The target is a transposase from Candidatus Marsarchaeota, possibly a single domain of the protein. Its binding site is mostly helical, with nonpolar side chains lying among charged and polar ones. The binder is a 126-residue nanobody, numbered sequentially along its chain rather than by an antibody scheme.

Target sequence: MGVLETQLEVACKLYNTLLHAEQEEYEKNKHSMSRNEFRQLALDLRRRNPEFQALHSQVTQQVAERF

Starting nanobody: QVQLQESGGGLVMTGGSLRLSCAVSGRTYGIFFRAWFRQAPGKEREFVSGMNWNDGTTYSADSVKDRFTISRDKTKNTVYLQMNSLKPEDTAVYYCAASLKVGPEGIGRVDFWDYWGQGTQVTVSS

Folding the sequences together gives this model.
Amino acid sequence: MGVLETQLEVACKLYNTLLHAEQEEYEKNKHSMSRNEFRQLALDLRRRNPEFQALHSQVTQQVAERF
Amino acid sequence: QVQLQESGGGLVMTGGSLRLSCAVSGRTYGIFFRAWFRQAPGKEREFVSGMNWNDGTTYSADSVKDRFTISRDKTKNTVYLQMNSLKPEDTAVYYCAASLKVGPEGIGRVDFWDYWGQGTQVTVSS
Repeated sequence: MGVLETQLEVACKLYNTLLHAEQEEYEKNKHSMSRNEFRQLALDLRRRNPEFQALHSQVTQQVAERF
Repeated sequence: QVQLQESGGGLVMTGGSLRLSCAVSGRTYGIFFRAWFRQAPGKEREFVSGMNWNDGTTYSADSVKDRFTISRDKTKNTVYLQMNSLKPEDTAVYYCAASLKVGPEGIGRVDFWDYWGQGTQVTVSS
């Protein structure tokens, strides 16, 4: 229960971070980020931010694919 | 692919002012922190001022917080450093930096920062 809730919280935080990045990019450049751009950003964030490393790479990819 | 380019450096008299600019190009999304560092000859690179790009919260070294102000123009994807009341000890190469970190813990450390510009020279004469 606690481990699953922790992964859901981290996945939500990652999702919101990706959403903010996309909204800002669209607002400034009228660029809808591609599926690959979302995937690469999610992986970069996971690599650089230990709090996101609680997610397995499969879950990280699933979050990015929601876009 | 993230690219940073500083400008605005130069020679200025003690007591003068300069404004540095740093524009981001290439991949611009997903960068949540920006900062200025400086490196004087024979010294290590040191944190000057930084900001959370999204909410505008700023962070400054105590030695400059009364004289230097970091700001941003989101539409130009550019961060600025307004330097007032310049002193000879402010002479250094000033570097722009950017980070993929999502929180501010460690913002003053060099290893917090993922991308760096080439630097711009600021020289303050007597």

All structures and effects on binding here are computed, so treat them as plausible estimates rather than measurements.

At the start, the nanobody's CDR1 lies across target L41 and its neighbours, CDR2 meets target H20 and E24, and CDR3 gathers around target R48 and N49. Each round makes substitutions in the incumbent, the best nanobody so far, and is judged against it.

Round 1 combines G30->Y in CDR1 with N54->I in CDR2. G30 only grazes target A21 and L41, while N54 rests against target H20 and hydrogen-bonds to it. Predicted binding is weaker, and the starting design stays. The variant has no reliable pose, so contacts cannot explain the decline.

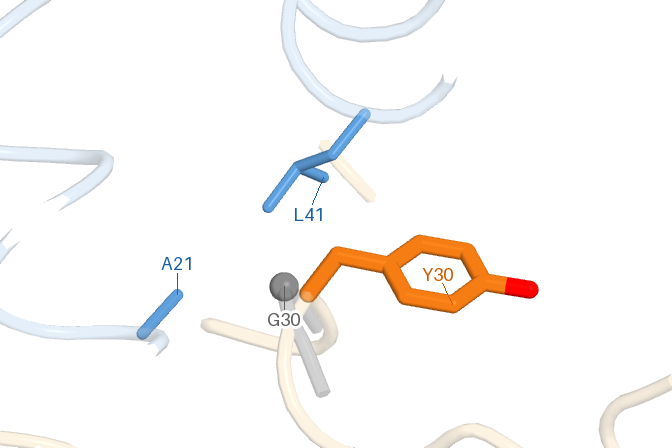
G30->Y beside target A21 and L41, with the old side chain gray, the new one orange and target residues blue. The close-ups each come from a single predicted structure, whose polar contacts are dashed; the discussion ignores those that don't recur across predictions.

Round 2 makes Y29->F in CDR1 and K101->R in CDR3. Y29 packs against target E25, M33, E37 and L41, and K101 lies along target R48. The pair is predicted to be neutral and is not kept. F29 preserves the packing, suggesting that the ring matters more here than the hydroxyl. R101 hydrogen-bonds to target N49 and the R48 backbone, but binder T28 loses its bond to target E25, and binder F32 leaves target L45. Gains and losses may cancel.

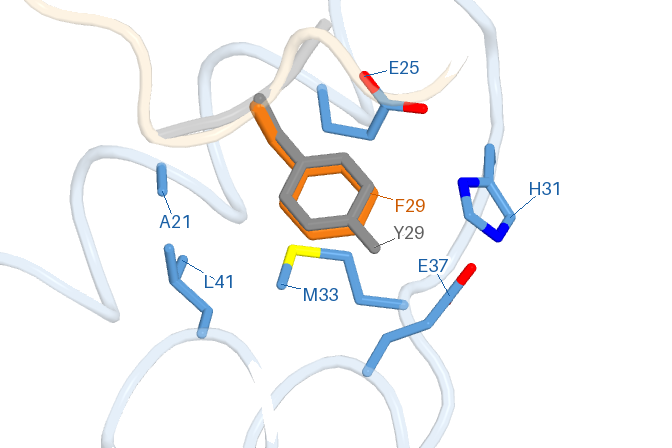
Y29->F among target E25, H31, M33, E37 and L41.

Round 3 joins G30->Y, N54->I and K101->R, changing the residues beside target L41, H20 and R48, respectively. The variant is predicted to bind more weakly and is dropped. Y30 packs against L41, I54 touches H20 without a hydrogen bond, and R101 bonds as in round 2. However, binder R27, T28 and Y29 lose contacts with target D44, E25 and E37, respectively. A disturbed CDR1 may cost more than the new contacts supply.

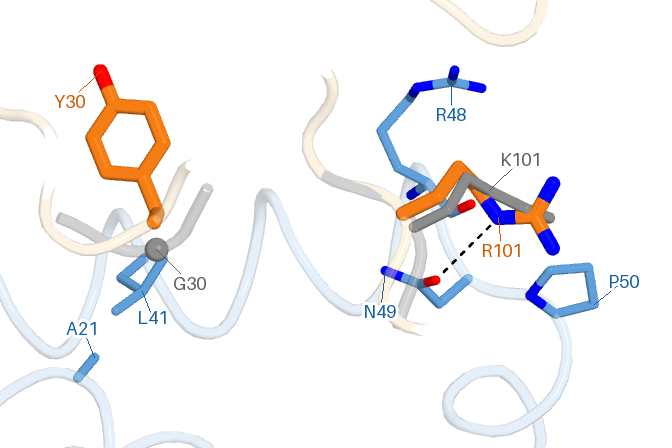
K101->R and G30->Y with target A21, L41, R48 and N49.

Round 4 pairs W53->T in CDR2 with K101->R. W53 hydrogen-bonds to target E24, and K101 leans on target R48. Predicted affinity rises, and this variant becomes the incumbent. T53 has no steady target contact, R101 packs against R48 despite their like charges, and binder K74 loses its salt bridge to E24. Meanwhile, binder Y29 reaches target H31 and binder F32 reaches target H20. Removing the bulky tryptophan may let CDR1 settle better, though neither substitution is tested alone.

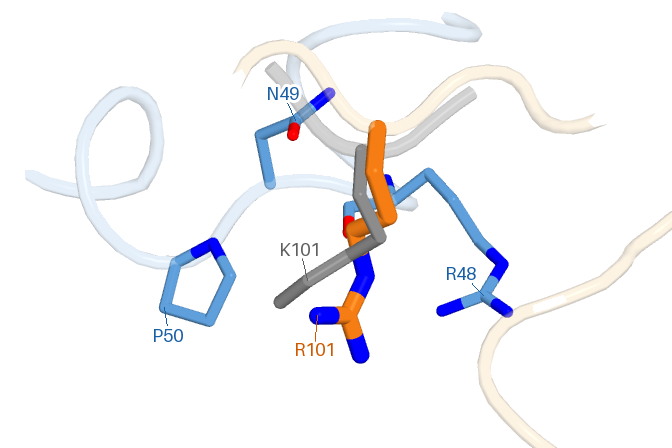
K101->R beside target R48, N49 and P50.

Round 5 tries R27->K in CDR1 and V102->A in CDR3. R27 forms a salt bridge with target D44. V102 packs against target N49 and F52, and its backbone hydrogen-bonds to N49. The substitutions are predicted to be strongly deleterious. K27 finds no steady partner, and A102 keeps only the backbone bond, probably because a methyl group is too short to reach F52. Binder T28 also loses its bonds to target E25 and N29.

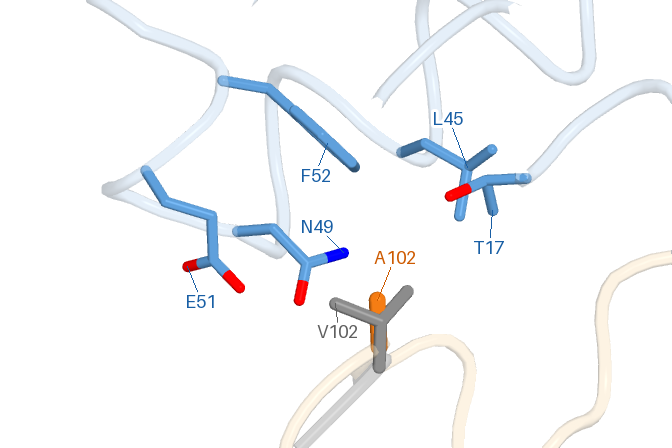
V102->A near target L45, N49, E51 and F52.

In round 6, F32->S in CDR1 accompanies F112->K and D114->E in CDR3. F32 packs against target T17, H20 and A21. F112 bonds to target R48 through its backbone, and D114 forms a salt bridge with that arginine. Predicted affinity falls sharply, and no dependable pose emerges. Serine gives up a broad nonpolar surface and lysine adds positive charge near R48, either of which could contribute.

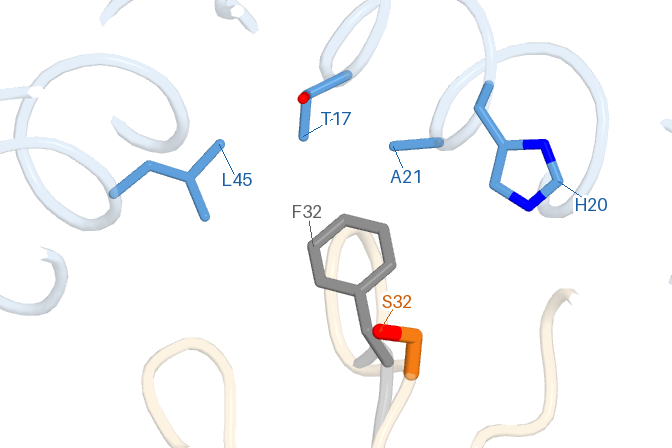
F32->S, overlaid on the incumbent's pose, with target T17, H20, A21 and L45.

Round 7 brings R27->K, G30->D, F32->Q and V102->I. R27 pairs with target D44, G30 skims target A21 and L41, F32 covers target T17, H20 and A21, and V102 meets target N49 and F52. Predicted binding is much weaker. K27 and I102 preserve the old contacts, but Q32 hardly reaches the target, and D30 sits near the like charge of D44. Binder T28 again loses its bonds. Lost aromatic packing and charge repulsion are the likeliest causes.

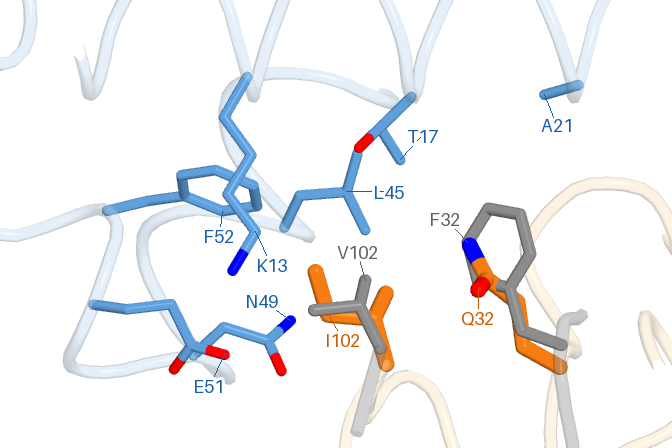
V102->I and F32->Q with target T17, A21, L45, N49 and F52.

Round 8 makes T28->N, G30->S, F32->V and F112->W. T28 hydrogen-bonds to target E25 and N29, G30 lies loosely by target L41, F32 sits on the patch around target A21, and the F112 backbone bonds to target R48. This variant is predicted to bind far more weakly. Its pose is uncertain, so the cause is too, although valine offers much less packing surface than phenylalanine.

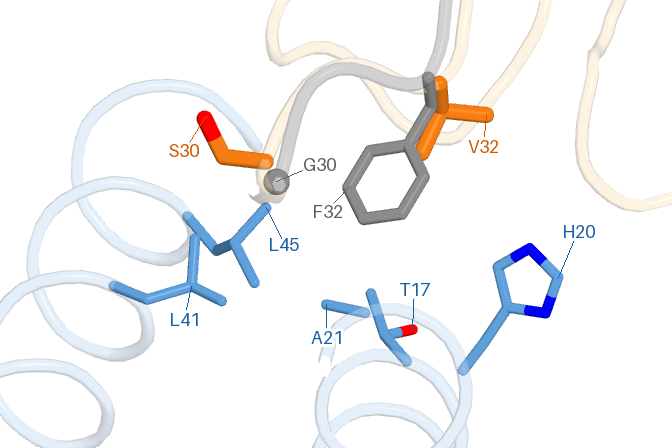
F32->V and G30->S with target T17, H20, A21, L41 and L45.

Round 9 tests Y29->F, F32->L and R101->L. Y29 contacts target E25, H31, M33, E37 and L41, F32 contacts target T17, H20 and A21, and R101 lies against target R48. Predicted affinity falls steeply. L101 packs against target R48 and N49, but F29 loses H31 and L41, L32 merely brushes H20, and binder T28 loses its bonds. Since Y29->F was tolerated in round 2, the poor fit of L32 is the stronger suspect: being hydrophobic may not suffice there.

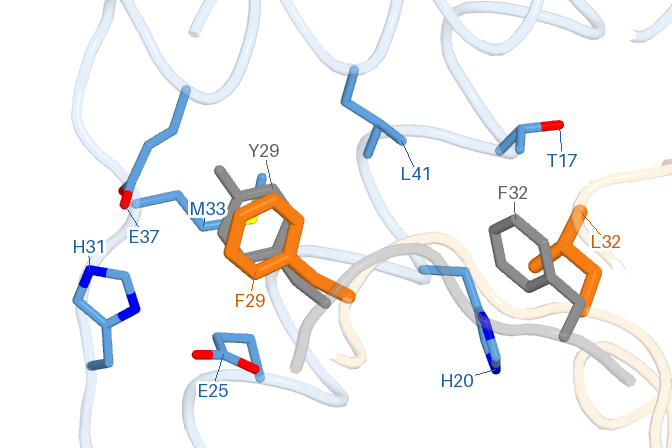
Y29->F and F32->L with target T17, H20, E25, M33, E37 and L41.

Round 10 applies G30->Y and N54->I together with R109->S in CDR3. G30 makes only glancing contact with target A21 and L41, N54 hydrogen-bonds to target H20, and R109 has no steady partner. Predicted binding is stronger, making this the new incumbent. Y30 packs against target L41 and D44 and hydrogen-bonds to D44, which loses its salt bridge with binder R27. I54 rests on H20, and S109 has no steady contact. Binder F32 gains target L41, binder L100 gains target L45, and binder Y29 bonds to target E37 while leaving target H31 and L41.

Tyrosine seems suited to this spot, with a ring for leucine and a hydroxyl for aspartate. Yet G30->Y and N54->I appeared in weaker predicted binders in rounds 1 and 3. This variant differs from round 3 only by T53 and S109, so the benefit apparently depends on one or both.

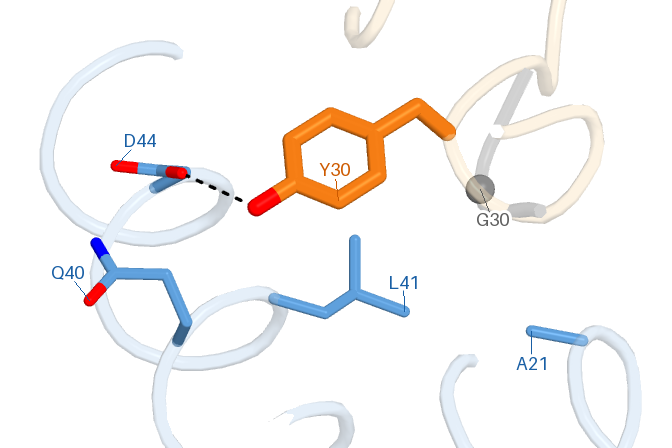
G30->Y with target A21, Q40, L41 and D44.

Round 11 makes Y29->D and Y30->T. Y29 packs against target E25, M33 and E37 and bonds to E37, while Y30 engages target L41 and D44. The pair is predicted to be highly deleterious, and the model cannot place the nanobody with confidence. Both rings are gone, and an aspartate between target glutamates would probably be repelled.

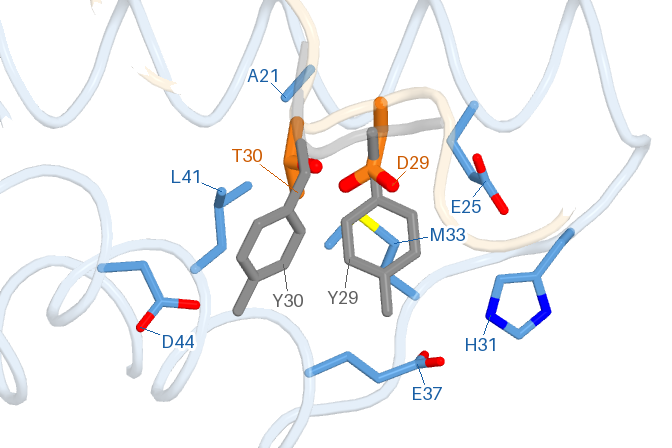
Y29->D and Y30->T with target E25, M33, E37, L41 and D44.

Round 12 combines Y30->I and F32->Y with S99->F and V102->N in CDR3. Y30 bonds to target D44, and F32 now spans target T17, H20, A21, L41 and L45. S99 grazes target R48, and V102 packs against target F52. Predicted binding is far weaker, with no trustworthy pose. Isoleucine cannot replace the tyrosine's hydrogen bond, and Y32 and N102 bring polar groups to largely nonpolar contacts, but these possible costs cannot be separated.

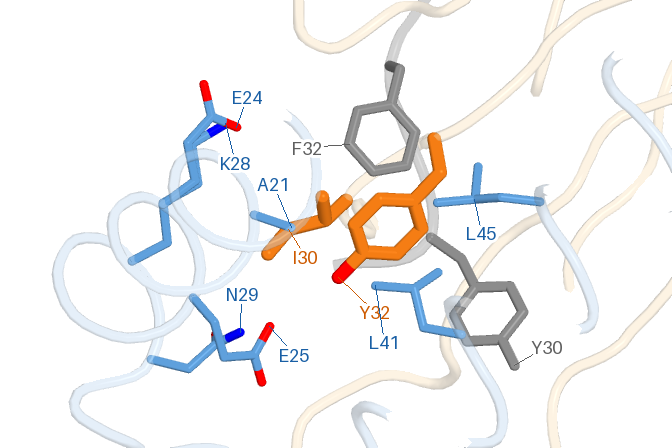
F32->Y and Y30->I with target A21, E24, E25, L41 and L45.

Round 13 tries Y29->V and D114->W. Y29 lies against target E25, M33 and E37, and D114 pairs with target R48. Predicted affinity drops a long way, and the pose is unresolved. Valine probably cannot span the tyrosine's site, and tryptophan cannot form a salt bridge.

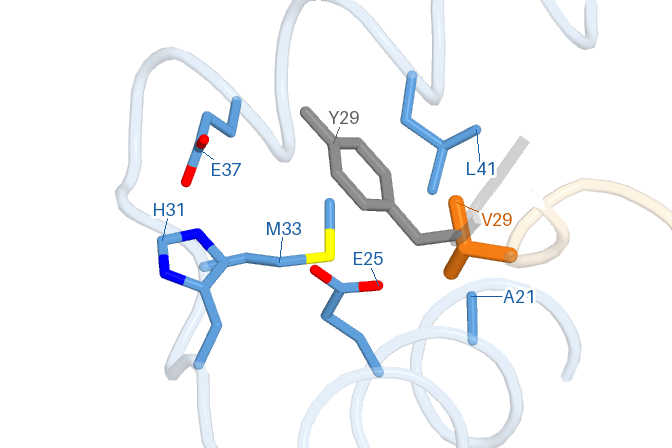
Y29->V among target E25, H31, M33, E37 and L41.

Round 14 alters CDR3 with S99->L, R101->L, G103->D and D114->S. S99 brushes target R48, R101 packs against it and bonds to its backbone, and D114 pairs with its charge. G103 lightly touches target N49 and E51. The variant is predicted to bind much more weakly and has no convincing pose. Losing polar contacts with R48, or adding an acid near E51, could be responsible.

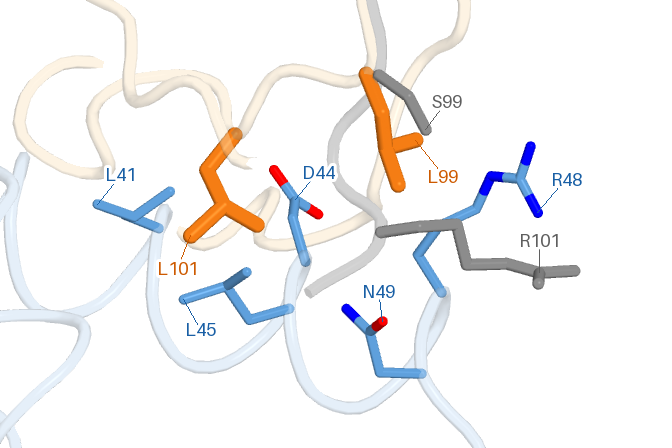
R101->L and S99->L, overlaid on the incumbent's pose, with target D44, L45, R48 and N49.

Round 15 also alters CDR3, with L100->I, I107->V, F112->Y and W113->F. L100 packs against target D44, L45 and R48, and its backbone bonds to target N49. I107 has no steady contact, the F112 backbone bonds to R48, and W113 grazes R48. The set is predicted to be beneficial and becomes the incumbent. Each new residue repeats its predecessor's contacts. Binder R101 gains packing against N49, and binder Y29 regains target H31 but loses its bond to target E37. These small shifts do not clearly explain the gain, which may reflect a better-shaped loop.

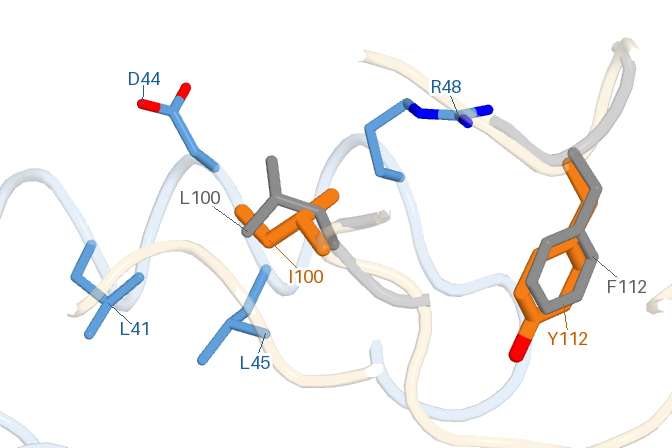
L100->I and F112->Y with target L41, D44, L45 and R48.

Round 16 makes Y29->D, F32->Y, F113->N and D114->K. Y29 packs around target M33, F32 covers the patch from target T17 to L45, F113 skims target R48, and D114 forms a salt bridge with R48. Predicted affinity falls heavily, and no reliable pose is found. Charge is a plausible reason, since D29 would face target glutamates and K114 an arginine.

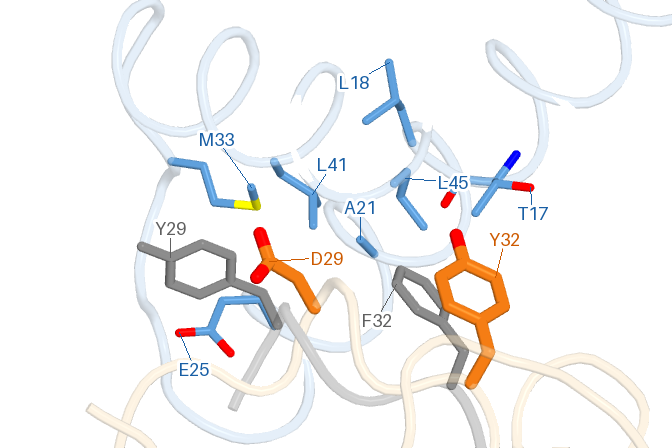
F32->Y and Y29->D, overlaid on the incumbent's pose, with target T17, A21, E25, M33, L41 and L45.

Round 17 tests F32->L, I54->M, V102->I and Y112->S. F32 packs against target T17, H20, A21, L41 and L45, I54 against H20, and V102 against target F52. The Y112 backbone bonds to target R48. Predicted binding is weaker, so the incumbent stands. M54 additionally reaches T17, I102 adds target E51, and S112 keeps the backbone bond. L32, however, only brushes its patch, as in round 9, which probably outweighs the added contacts.

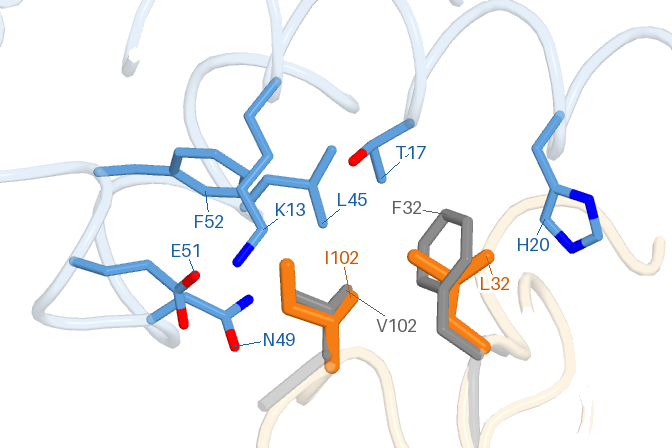
V102->I and F32->L with target T17, H20, L45, N49, E51 and F52.

The best design is the round 15 variant, which has a confidently modelled interface and is predicted to bind far more tightly than the start. It carries G30->Y, W53->T, N54->I, L100->I, K101->R, I107->V, R109->S, F112->Y and W113->F.

Final nanobody: QVQLQESGGGLVMTGGSLRLSCAVSGRTYYIFFRAWFRQAPGKEREFVSGMNTIDGTTYSADSVKDRFTISRDKTKNTVYLQMNSLKPEDTAVYYCAASIRVGPEGVGSVDYFDYWGQGTQVTVSS

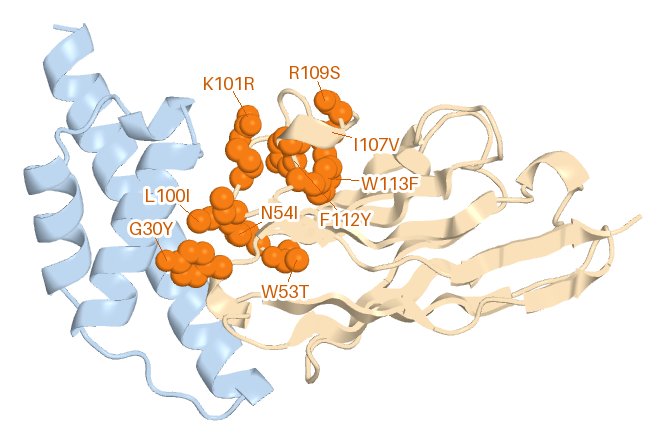
The final complex, with the target pale blue, the binder pale orange and side chains that differ from the start as orange spheres.

For this target, the predictions favor an aromatic CDR1, though every preference is inferred from combined substitutions. Binder position 32 appears to need phenylalanine across target T17, H20, A21, L41 and L45. Position 29 suits a ring beside target M33, and T28 supplies hydrogen bonds to target E25 and N29. Tyrosine at 30 fits target L41 and D44 when accompanied by T53, I54 and S109. In the framework, binder R72 pairs with target E24 and binder N77 bonds to target N29.

In CDR3, the predictions favor branched nonpolar side chains at 100 and 102, against target L45 and F52, arginine at 101 alongside target R48, and aspartate at 114 for the salt bridge to R48. The loop should preserve its backbone bonds, from 100 and 102 to target N49 and from 111 and 112 to R48. The changes to avoid are replacing F32, shrinking 29 or 102, placing acids at 29 or 30 near the target's own acidic residues, and giving up D114.